# Designing a minibinder for a DUF1353 domain-containing protein

The site on this DUF1353 domain-containing protein from a Verrucomicrobiota bacterium is mostly helical and mixes aromatic side chains with polar and charged ones. A binder has to cover greasy rings without crowding them or stranding polar groups away from water.

Target sequence: MSDQFLNELNLWCLSRQEAIAATGNANSPYFKLITPLQYRSTLLGGIIEVPKDFLSDLGSIPRTVWWWLSPDDYDISYPSVVHDYIYKQKGDLSAQQLPQKRVNRETADRVLREAMAAVGASGFRQTVVYNAVRTFGPRW

Starting 75-residue minibinder: SDYYYYEFGNPGYPGRVEILIVELVRAAYLGDAKALEKTYKELIAEAKKYPSADMKRARVGATEFYEKVKRKLAQ

Predicted structure:
């Protein structure tokens, strides 16, 4: 198991009613972090913290990945939350204790690959997921 | 292009293998079952040129990806 993830991922899967109340969206599952998730990134030069109460739909990852991998697979579950956070912030990391205060989409996607490597994902899985987000990830 | 291979500073797969992975992802995303099958077969053939443990794992991974995406596209 990776020592780059400093704590366990603890998610609350929102009911439809909860998701509507929080986001206005009834058609996507949402997950709320009930504790922060901290990832030590060599690429970012420090620890990025996904805060408690962050709402993730894992929407930074193209749906084709989820046809192939389970969202609870350790190769992608922790990394995908970090990636979705950076995407939802549109690369604004100024609230973090990091030297880079703003990153672009390519850097966010490289962080996803780095995190997958850190949890032991195969080179094939890293390559497919990285190319999926580079090519088909949401723009910002 | 092959330049994705060098962006992170880590070696990926040999050039054509990497390109075929990109094309496989594209075919899957676009829902193009014919391109998916064609690209998968080319990827397996290209990967077999490299007799390493990493490449054997890549072929297993590619097969898993192809079968799951193919199944999804057939729904």
């Amino acid at each position: 198991m990776s020592d780059q993830f400093l704590n366990e991922l603890n998610l609350w899967c929102l009911s439809r009613q909860e998701a509507i109340a929080a986001t206005g969206n009834a058609n996507s599952p949402y997950f709320k972090l009930i504790t922060p998730l901290q990832y030590r990134s060599t690429l970012l030069g420090g620890i990025i913290e996904v805060p408690k109460d962050f709402l993730s739909d894992l929407g930074s990852i193209p749906r084709t990945v989820w046809w192939w991998l389970s969202p609870d697979d350790y190769d992608i579950s922790y990394p995908s939350v970090v990636h979705d956070y950076i995407y939802k912030q549109k690369g604004d990391l100024s609230a973090q204790q990091l030297p880079q205060k703003r990153v672009n989409r390519e850097t966010a996607d490289r962080v996803l690959r780095e995190a997958m490597a850190a949890v032991g994902a195969s080179g094939f899985r890293q390559t497919v997921v990285y190319n999926a987000v580079r090519t088909f990830g949401p723009r910002w | 292009s092959d330049y994705y291979y060098y962006e992170f500073g880590n070696p990926g797969y040999p050039g054509r293998v990497e390109i075929l992975i990109v094309e496989l992802v594209r075919a899957a995303y676009l829902g193009d079952a014919k391109a998916l099958e064609k690209t998968y077969k080319e990827l397996i053939a290209e990967a077999k040129k490299y007799p390493s443990a990493d490449m054997k794992r890549a072929r297993v991974g590619a097969t898993e990806f192809y079968e799951k995406v193919k199944r999804k596209l057939a729904q």

The binder meets the site with its first and third helices and an N-terminal loop. All structures and outcomes here are computed, and none is measured in a laboratory.

## 1. Positions 58 and 68

The edits are A to W at position 58 and K to W at position 68, both in helix 3. Binder A58 grazes target F124, while binder K68 lies against target W68 and hydrogen-bonds to its backbone. Predicted affinity decreases sharply, and the starting design stays. No reliable complex emerges, perhaps because the two indole rings need more room than this face offers.

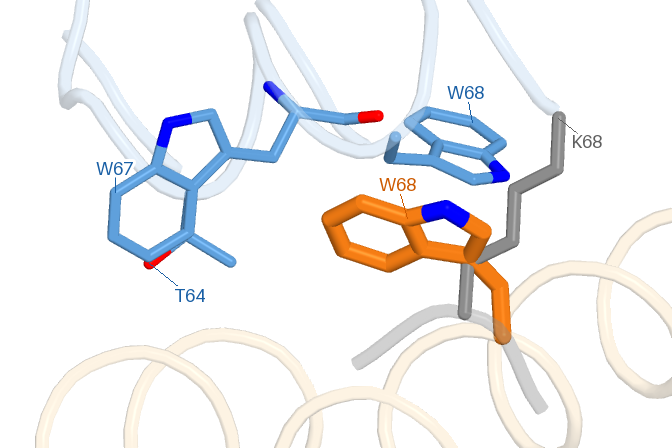
K to W at position 68 with target T64, W67 and W68, showing the old side chain in gray, the new one in orange and the target in blue. In every panel, a dashed line is a polar contact in that particular model; only those that persist from model to model count as bonds in the text.

## 2. Positions 26, 68 and 72

R to A at position 26 in helix 1 accompanies K to I at position 68 and K to R at position 72. The old residues contact target F136, W68 and W67, respectively. Predicted affinity increases, making this the best design so far. Each replacement keeps its aromatic partner, although binder I68 drops the backbone hydrogen bond and binder E64 loses its salt bridge to target R125. Nonpolar side chains at 26 and 68 may suit the rings better, but no single edit can be credited.

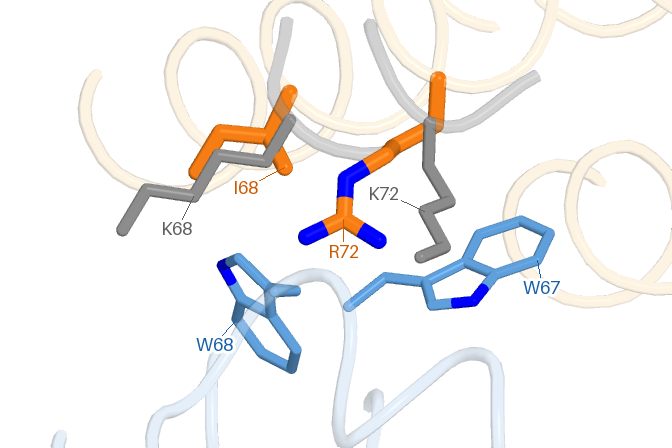
K to I at position 68 and K to R at position 72, with target W67 and W68.

## 3. Positions 7, 11, 22 and 24

The loop receives E to Q at position 7 and P to R at position 11, and helix 1 receives V to T at position 22 and L to V at position 24. Binder V22 contacts target N131 and binder P11 grazes target R113; the others lack lasting contacts. Predicted affinity decreases, so the edits are dropped. Binder T22 hydrogen-bonds to target N131, binder Q7 brushes target T42, and the other two make no stable contact. These contacts do not explain the loss.

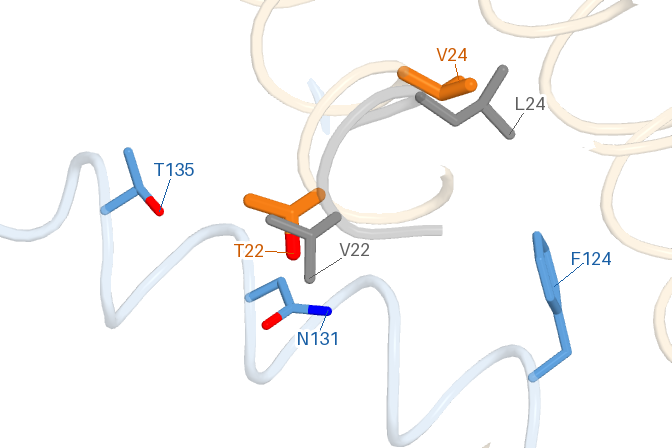
V to T at position 22 and L to V at position 24, with target F124, N131 and T135.

## 4. Positions 11 and 68

This trial pairs P to T at position 11, which skims target R113, with I to W at position 68, which rests on target W68. A large decrease in predicted affinity rules the pair out. The binder shifts, its T11 finds no partner, and its new tryptophan lies against target P62, T64 and F136. Together with trial 1, this suggests that tryptophan is too bulky here.

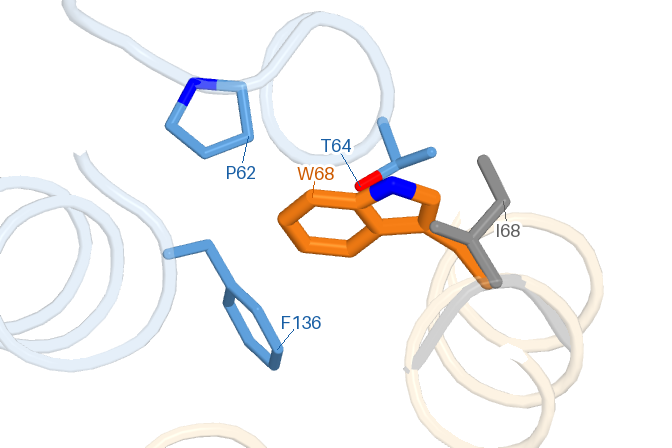
I to W at position 68 in the superposed designs, with target P62, T64 and F136.

## 5. Positions 8 and 57

The edits are F to Y at position 8, lightly touching target R110, and R to E at position 57, a helix 3 residue without a steady partner. Predicted affinity increases, and both are carried forward. Binder Y8 now meets target E114, binder E57 meets target S122, and binder P11 settles against target G123. Target S122 lies just before a helix, whose exposed backbone NH groups plausibly favor a carboxylate, though the tyrosine may also contribute.

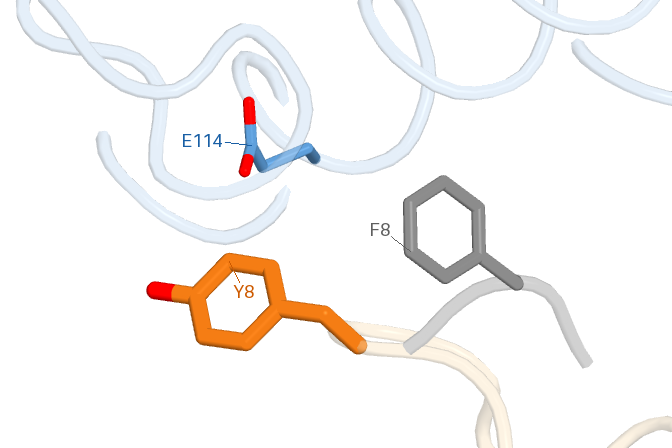
F to Y at position 8 in the superposed designs, with target E114.

## 6. Positions 4, 28, 29 and 65

This trial combines Y to F at position 4, A to Y at position 28, Y to R at position 29 and F to M at position 65. Binder Y4 has no regular contact, and binder A28 grazes target T64 and W67. Binder Y29 covers target P62 and F136, while binder F65 sits among target W68, F124 and V128. Predicted affinity decreases steeply, and none is kept. The binder cannot be placed reliably, possibly because two rings leave the hydrophobic center while another crowds position 28.

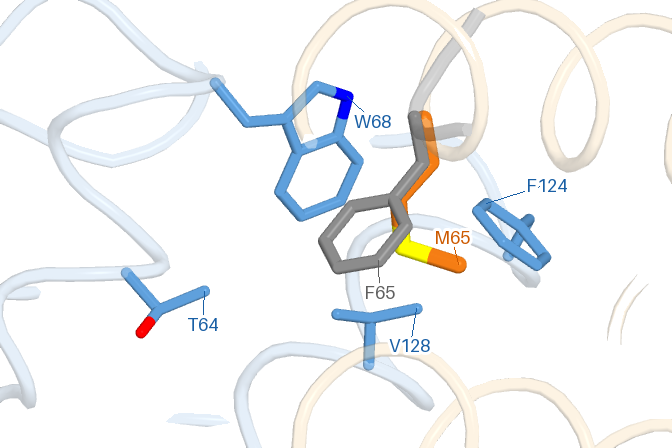
F to M at position 65 in the superposed designs, with target T64, W68, F124 and V128.

## 7. Positions 7, 28, 65 and 68

E to Q at position 7 joins A to K at position 28, F to M at position 65 and I to M at position 68. Binder E7 touches target R110 near the like-charged target E106, and the other three face the patch around target W67 and W68. Again predicted affinity decreases greatly, leaving the best design so far unchanged. No dependable binding mode appears. Trial 6 also enlarges position 28 and removes the ring at 65, so either could be responsible.

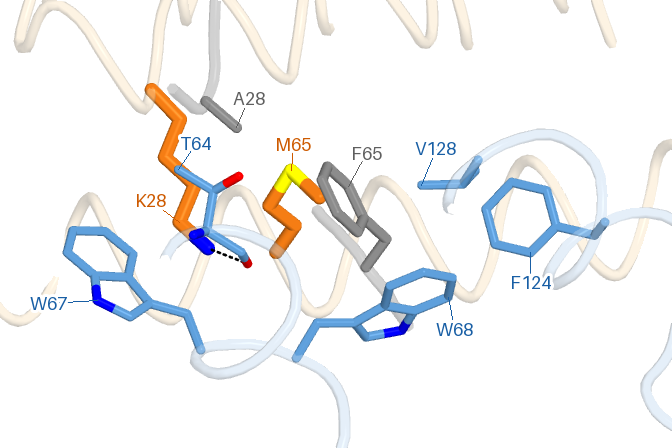
F to M at position 65 and A to K at position 28, with target T64, W67, W68, F124 and V128.

## 8. Positions 3, 26, 57 and 61

The edits are Y to E at position 3, A to W at position 26, E to V at position 57 and G to F at position 61. Binder Y3 lacks a partner, binder A26 and E57 contact target F136 and S122, and binder G61 skims target F124. The set is discarded after a large decrease in predicted affinity. With no trustworthy complex to inspect, crowding by the new rings and loss of the carboxylate are both possible causes.

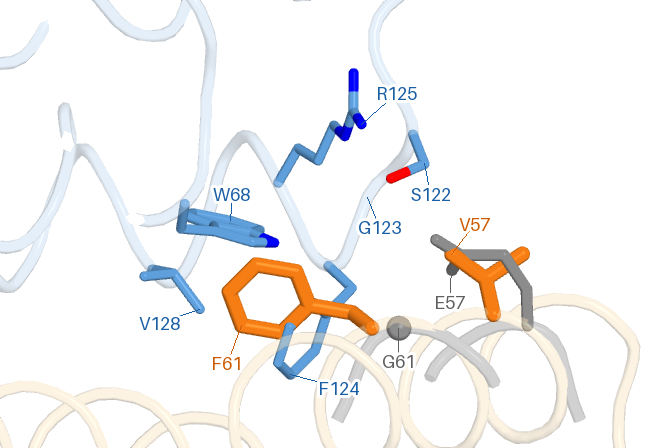
E to V at position 57 and G to F at position 61 in the superposed designs, with target S122, G123, F124 and R125.

## 9. Positions 18, 22, 30 and 58

Helix 1 receives E to N at position 18, V to N at position 22 and L to H at position 30, alongside A to V at position 58. Binder E18 hydrogen-bonds to target N131, which binder V22 also touches. Binder L30 has no lasting contact, and binder A58 grazes target F124. Predicted affinity increases, and this becomes the best design so far.

The binder shifts, bringing its H30 against target F136, its V58 against target F124 and its Y8 against target R134. Both asparagines make only light contact, and binder P11 and Y13 lose packing around target G123 and F124. Fuller coverage of the phenylalanines by the helices may explain the gain, with valine fitting where tryptophan perhaps could not.

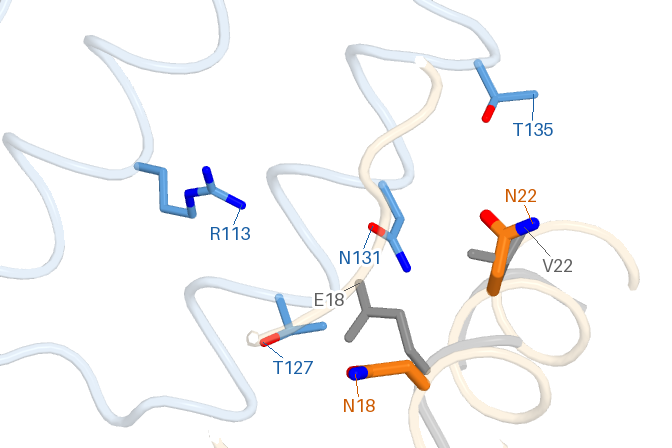
E to N at position 18 and V to N at position 22, with target R113, T127, N131 and T135.

## 10. Positions 7 and 72

E to V at position 7, near target E106, comes with R to F at position 72, against target W67. Predicted affinity decreases, and neither is retained. The binder docks differently, with its V7 at target G59 and its F72 at target F124 and T127. Losing a cation beside the tryptophan may destabilize the earlier arrangement.

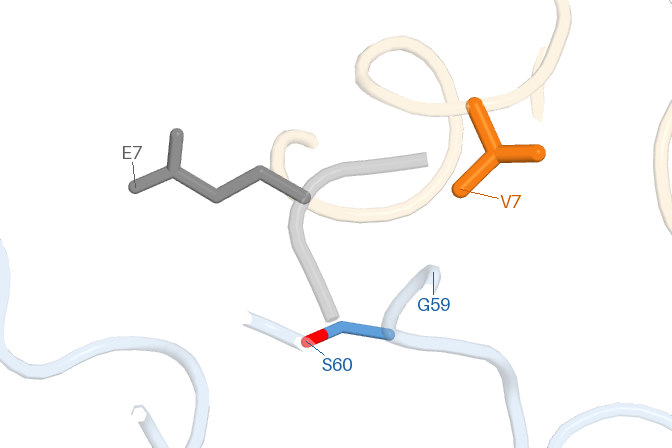
E to V at position 7 in the superposed designs, with target G59 and S60.

## 11. Positions 6, 28, 29 and 57

The edits are Y to L at position 6, A to E at position 28, Y to A at position 29 and E to S at position 57. Binder Y6 has no steady partner, binder A28 grazes target T64 and W67, and binder Y29 covers target P62 and F136. Binder E57 contacts target S122 and hydrogen-bonds to the backbone of target G123 and F124. A decrease in predicted affinity leaves the best design so far in place.

Binder E28 reaches target T64, and binder R72 gains a hydrogen bond to the backbone of target W67. However, binder A29 keeps only target F136, binder S57 loses the hydrogen bonds, and binder A26 and V58 lose their aromatic contacts. The losses probably outweigh the gains.

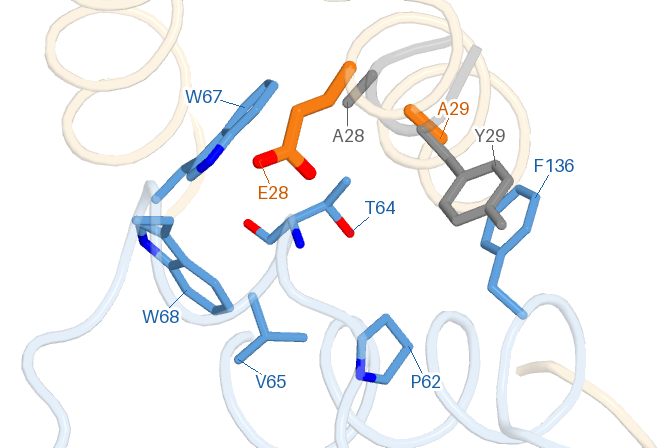
Y to A at position 29 and A to E at position 28, with target P62, T64, W67 and F136.

## 12. Positions 2, 50, 61 and 68

D to E at position 2 and Y to F at position 50 alter loop residues without stable contacts. G to E at position 61 and I to V at position 68 alter residues beside target F124 and W68, respectively. Predicted affinity is essentially unchanged, so the edits are not adopted. Binder V68 touches target W67 and W68. Binder E61 lies against target F124 and hydrogen-bonds to target S122, while binder E57 loses its contacts with target S122 and G123. One carboxylate may simply stand in for the other.

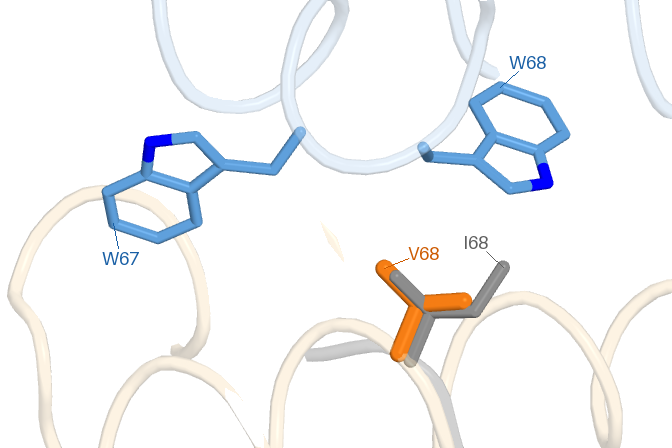
I to V at position 68, with target W67 and W68.

## 13. Positions 10, 29 and 72

This trial makes N to I at position 10, Y to Q at position 29 and R to E at position 72. Binder N10 brushes target G123 and T127, binder Y29 covers target P62 and F136, and binder R72 rests on target W67. Predicted affinity decreases sharply, and the variant is dropped. In a different docking arrangement, binder I10 grazes target F136, binder Q29 meets target R125 and V128, and binder E72 meets target F124 and T127. Removing both the ring and the cation likely unseats the binder.

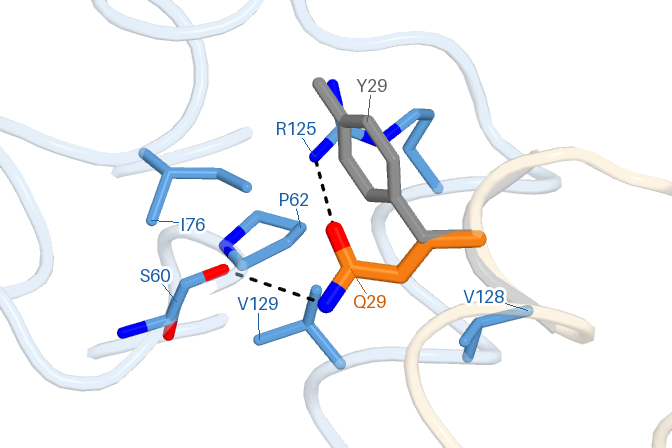
Y to Q at position 29 in the superposed designs, with target P62, R125 and V128.

## 14. Positions 7, 10 and 15

The edits are E to L at position 7, near target E106; N to F at position 10, skimming target G123 and T127; and G to K at position 15, without a partner. Predicted affinity holds about level, and nothing is carried forward. Binder L7 makes only glancing contacts, and binder K15 makes no lasting ones. Binder F10 lies against target G123 and Q126, but binder Y8 and V58 lose target R134 and F124, so gains and losses may cancel.

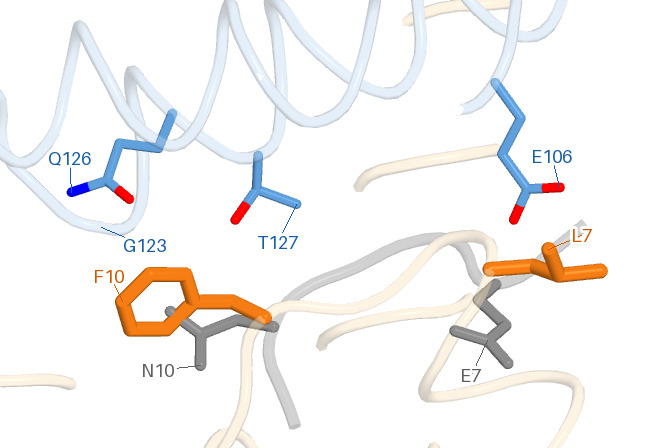
N to F at position 10 and E to L at position 7, with target E106, G123, Q126 and T127.

## 15. Positions 6, 7 and 26

Y to F at position 6 accompanies E to Q at position 7 and A to V at position 26. Binder Y6 lacks a steady contact, binder E7 is near target E106, and binder A26 touches target F136. Predicted affinity barely moves, and the best design so far stands. Binder V26 keeps target F136, and binder Q7 brushes target Y130. As in trial 14, removing the like-charge pairing brings no evident benefit, suggesting that it costs little.

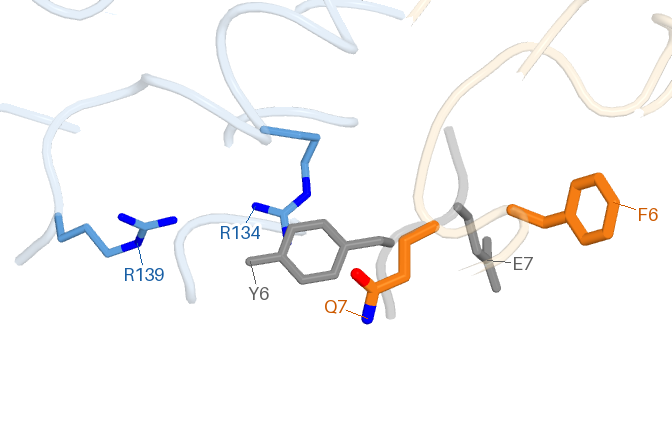
E to Q at position 7 and Y to F at position 6, with target R134 and R139.

## 16. Positions 26, 29, 57 and 65

The edits are A to V at position 26, Y to I at position 29, E to T at position 57 and F to Y at position 65. Binder A26 and Y29 share target F136, binder E57 binds the backbone after target S122, and binder F65 sits among target W68, F124 and V128. Predicted affinity decreases, so the set is rejected. Binder V26 and Y65 keep their partners, and binder I29 contacts target P62, T64, A132 and F136, but binder T57 loses the hydrogen bonds. That loss, the missing ring at 29 or a hydroxyl in the greasy patch could be responsible.

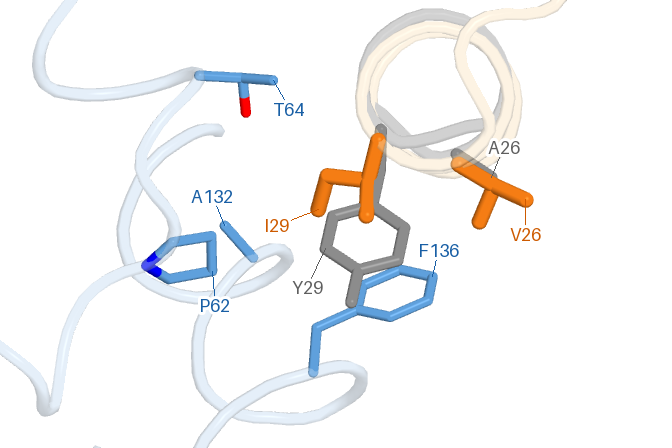
Y to I at position 29 and A to V at position 26, with target P62, T64, A132 and F136.

## 17. Positions 13, 64, 68 and 72

This trial combines Y to F at position 13, E to D at position 64, I to T at position 68 and R to K at position 72. Binder Y13 hydrogen-bonds to the backbone of target F124, binder E64 pairs with target R125, and binder I68 and R72 contact target W68 and W67. Predicted affinity stays about the same, and the edits are not kept. Binder F13 lies against target G123 and F124, binder D64 hydrogen-bonds to target W68, and binder T68 and K72 retain their tryptophans. The original hydrogen bond and salt bridge therefore appear replaceable.

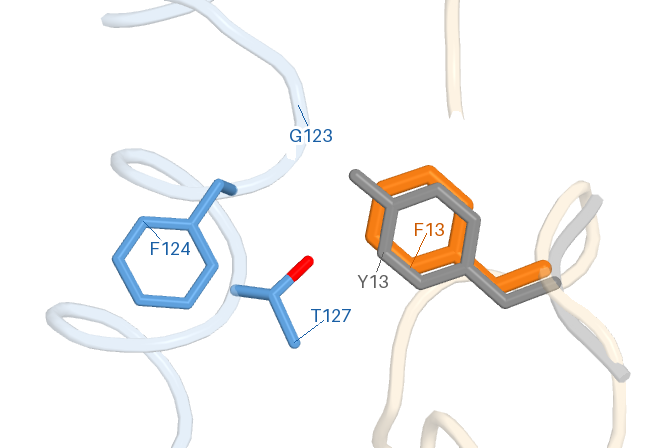
Y to F at position 13, with target G123, F124 and T127.

## The best design

The overall best comes from trial 9 and carries the edits of trials 2, 5 and 9. Its predicted affinity is far higher than that of the starting design, and its interface is modelled with confidence.

Final sequence: SDYYYYEYGNPGYPGRVNILINELVAAAYHGDAKALEKTYKELIAEAKKYPSADMKEVRVGATEFYEIVKRRLAQ

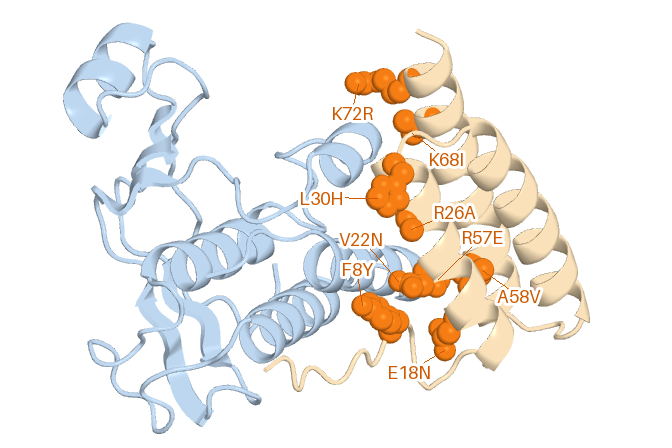
The final complex, with the target in pale blue, the binder in pale orange and side chains that differ from the start as orange spheres.

## What this target wants from a binder

The predictions favor close nonpolar coverage of the target's aromatic residues. Binder I21, V58, A62 and F65 surround target F124, binder V25 covers target V128 and A132, and binder A26, Y29 and H30 meet target F136. Binder F65 and I68 contact target W68, while binder V69, R72 and L73 line target W67.

On the binder, they favor keeping Y29, F65 and a small residue at 28, since every variant altering these has lower predicted affinity, though always alongside other edits. Position 68 suits a compact branched residue (I, V or T), position 72 a cation (R or K), and positions 26 and 58 small aliphatic side chains. A glutamate at 57, or perhaps 61, suits the helix start beside target S122.

The predictions argue against tryptophan at binder positions 26, 58 and 68, phenylalanine at 61, and phenylalanine or glutamate at 72, although none is tested alone. They show little reward for removing the charge at binder position 7 and no strict need for the salt bridge to target R125.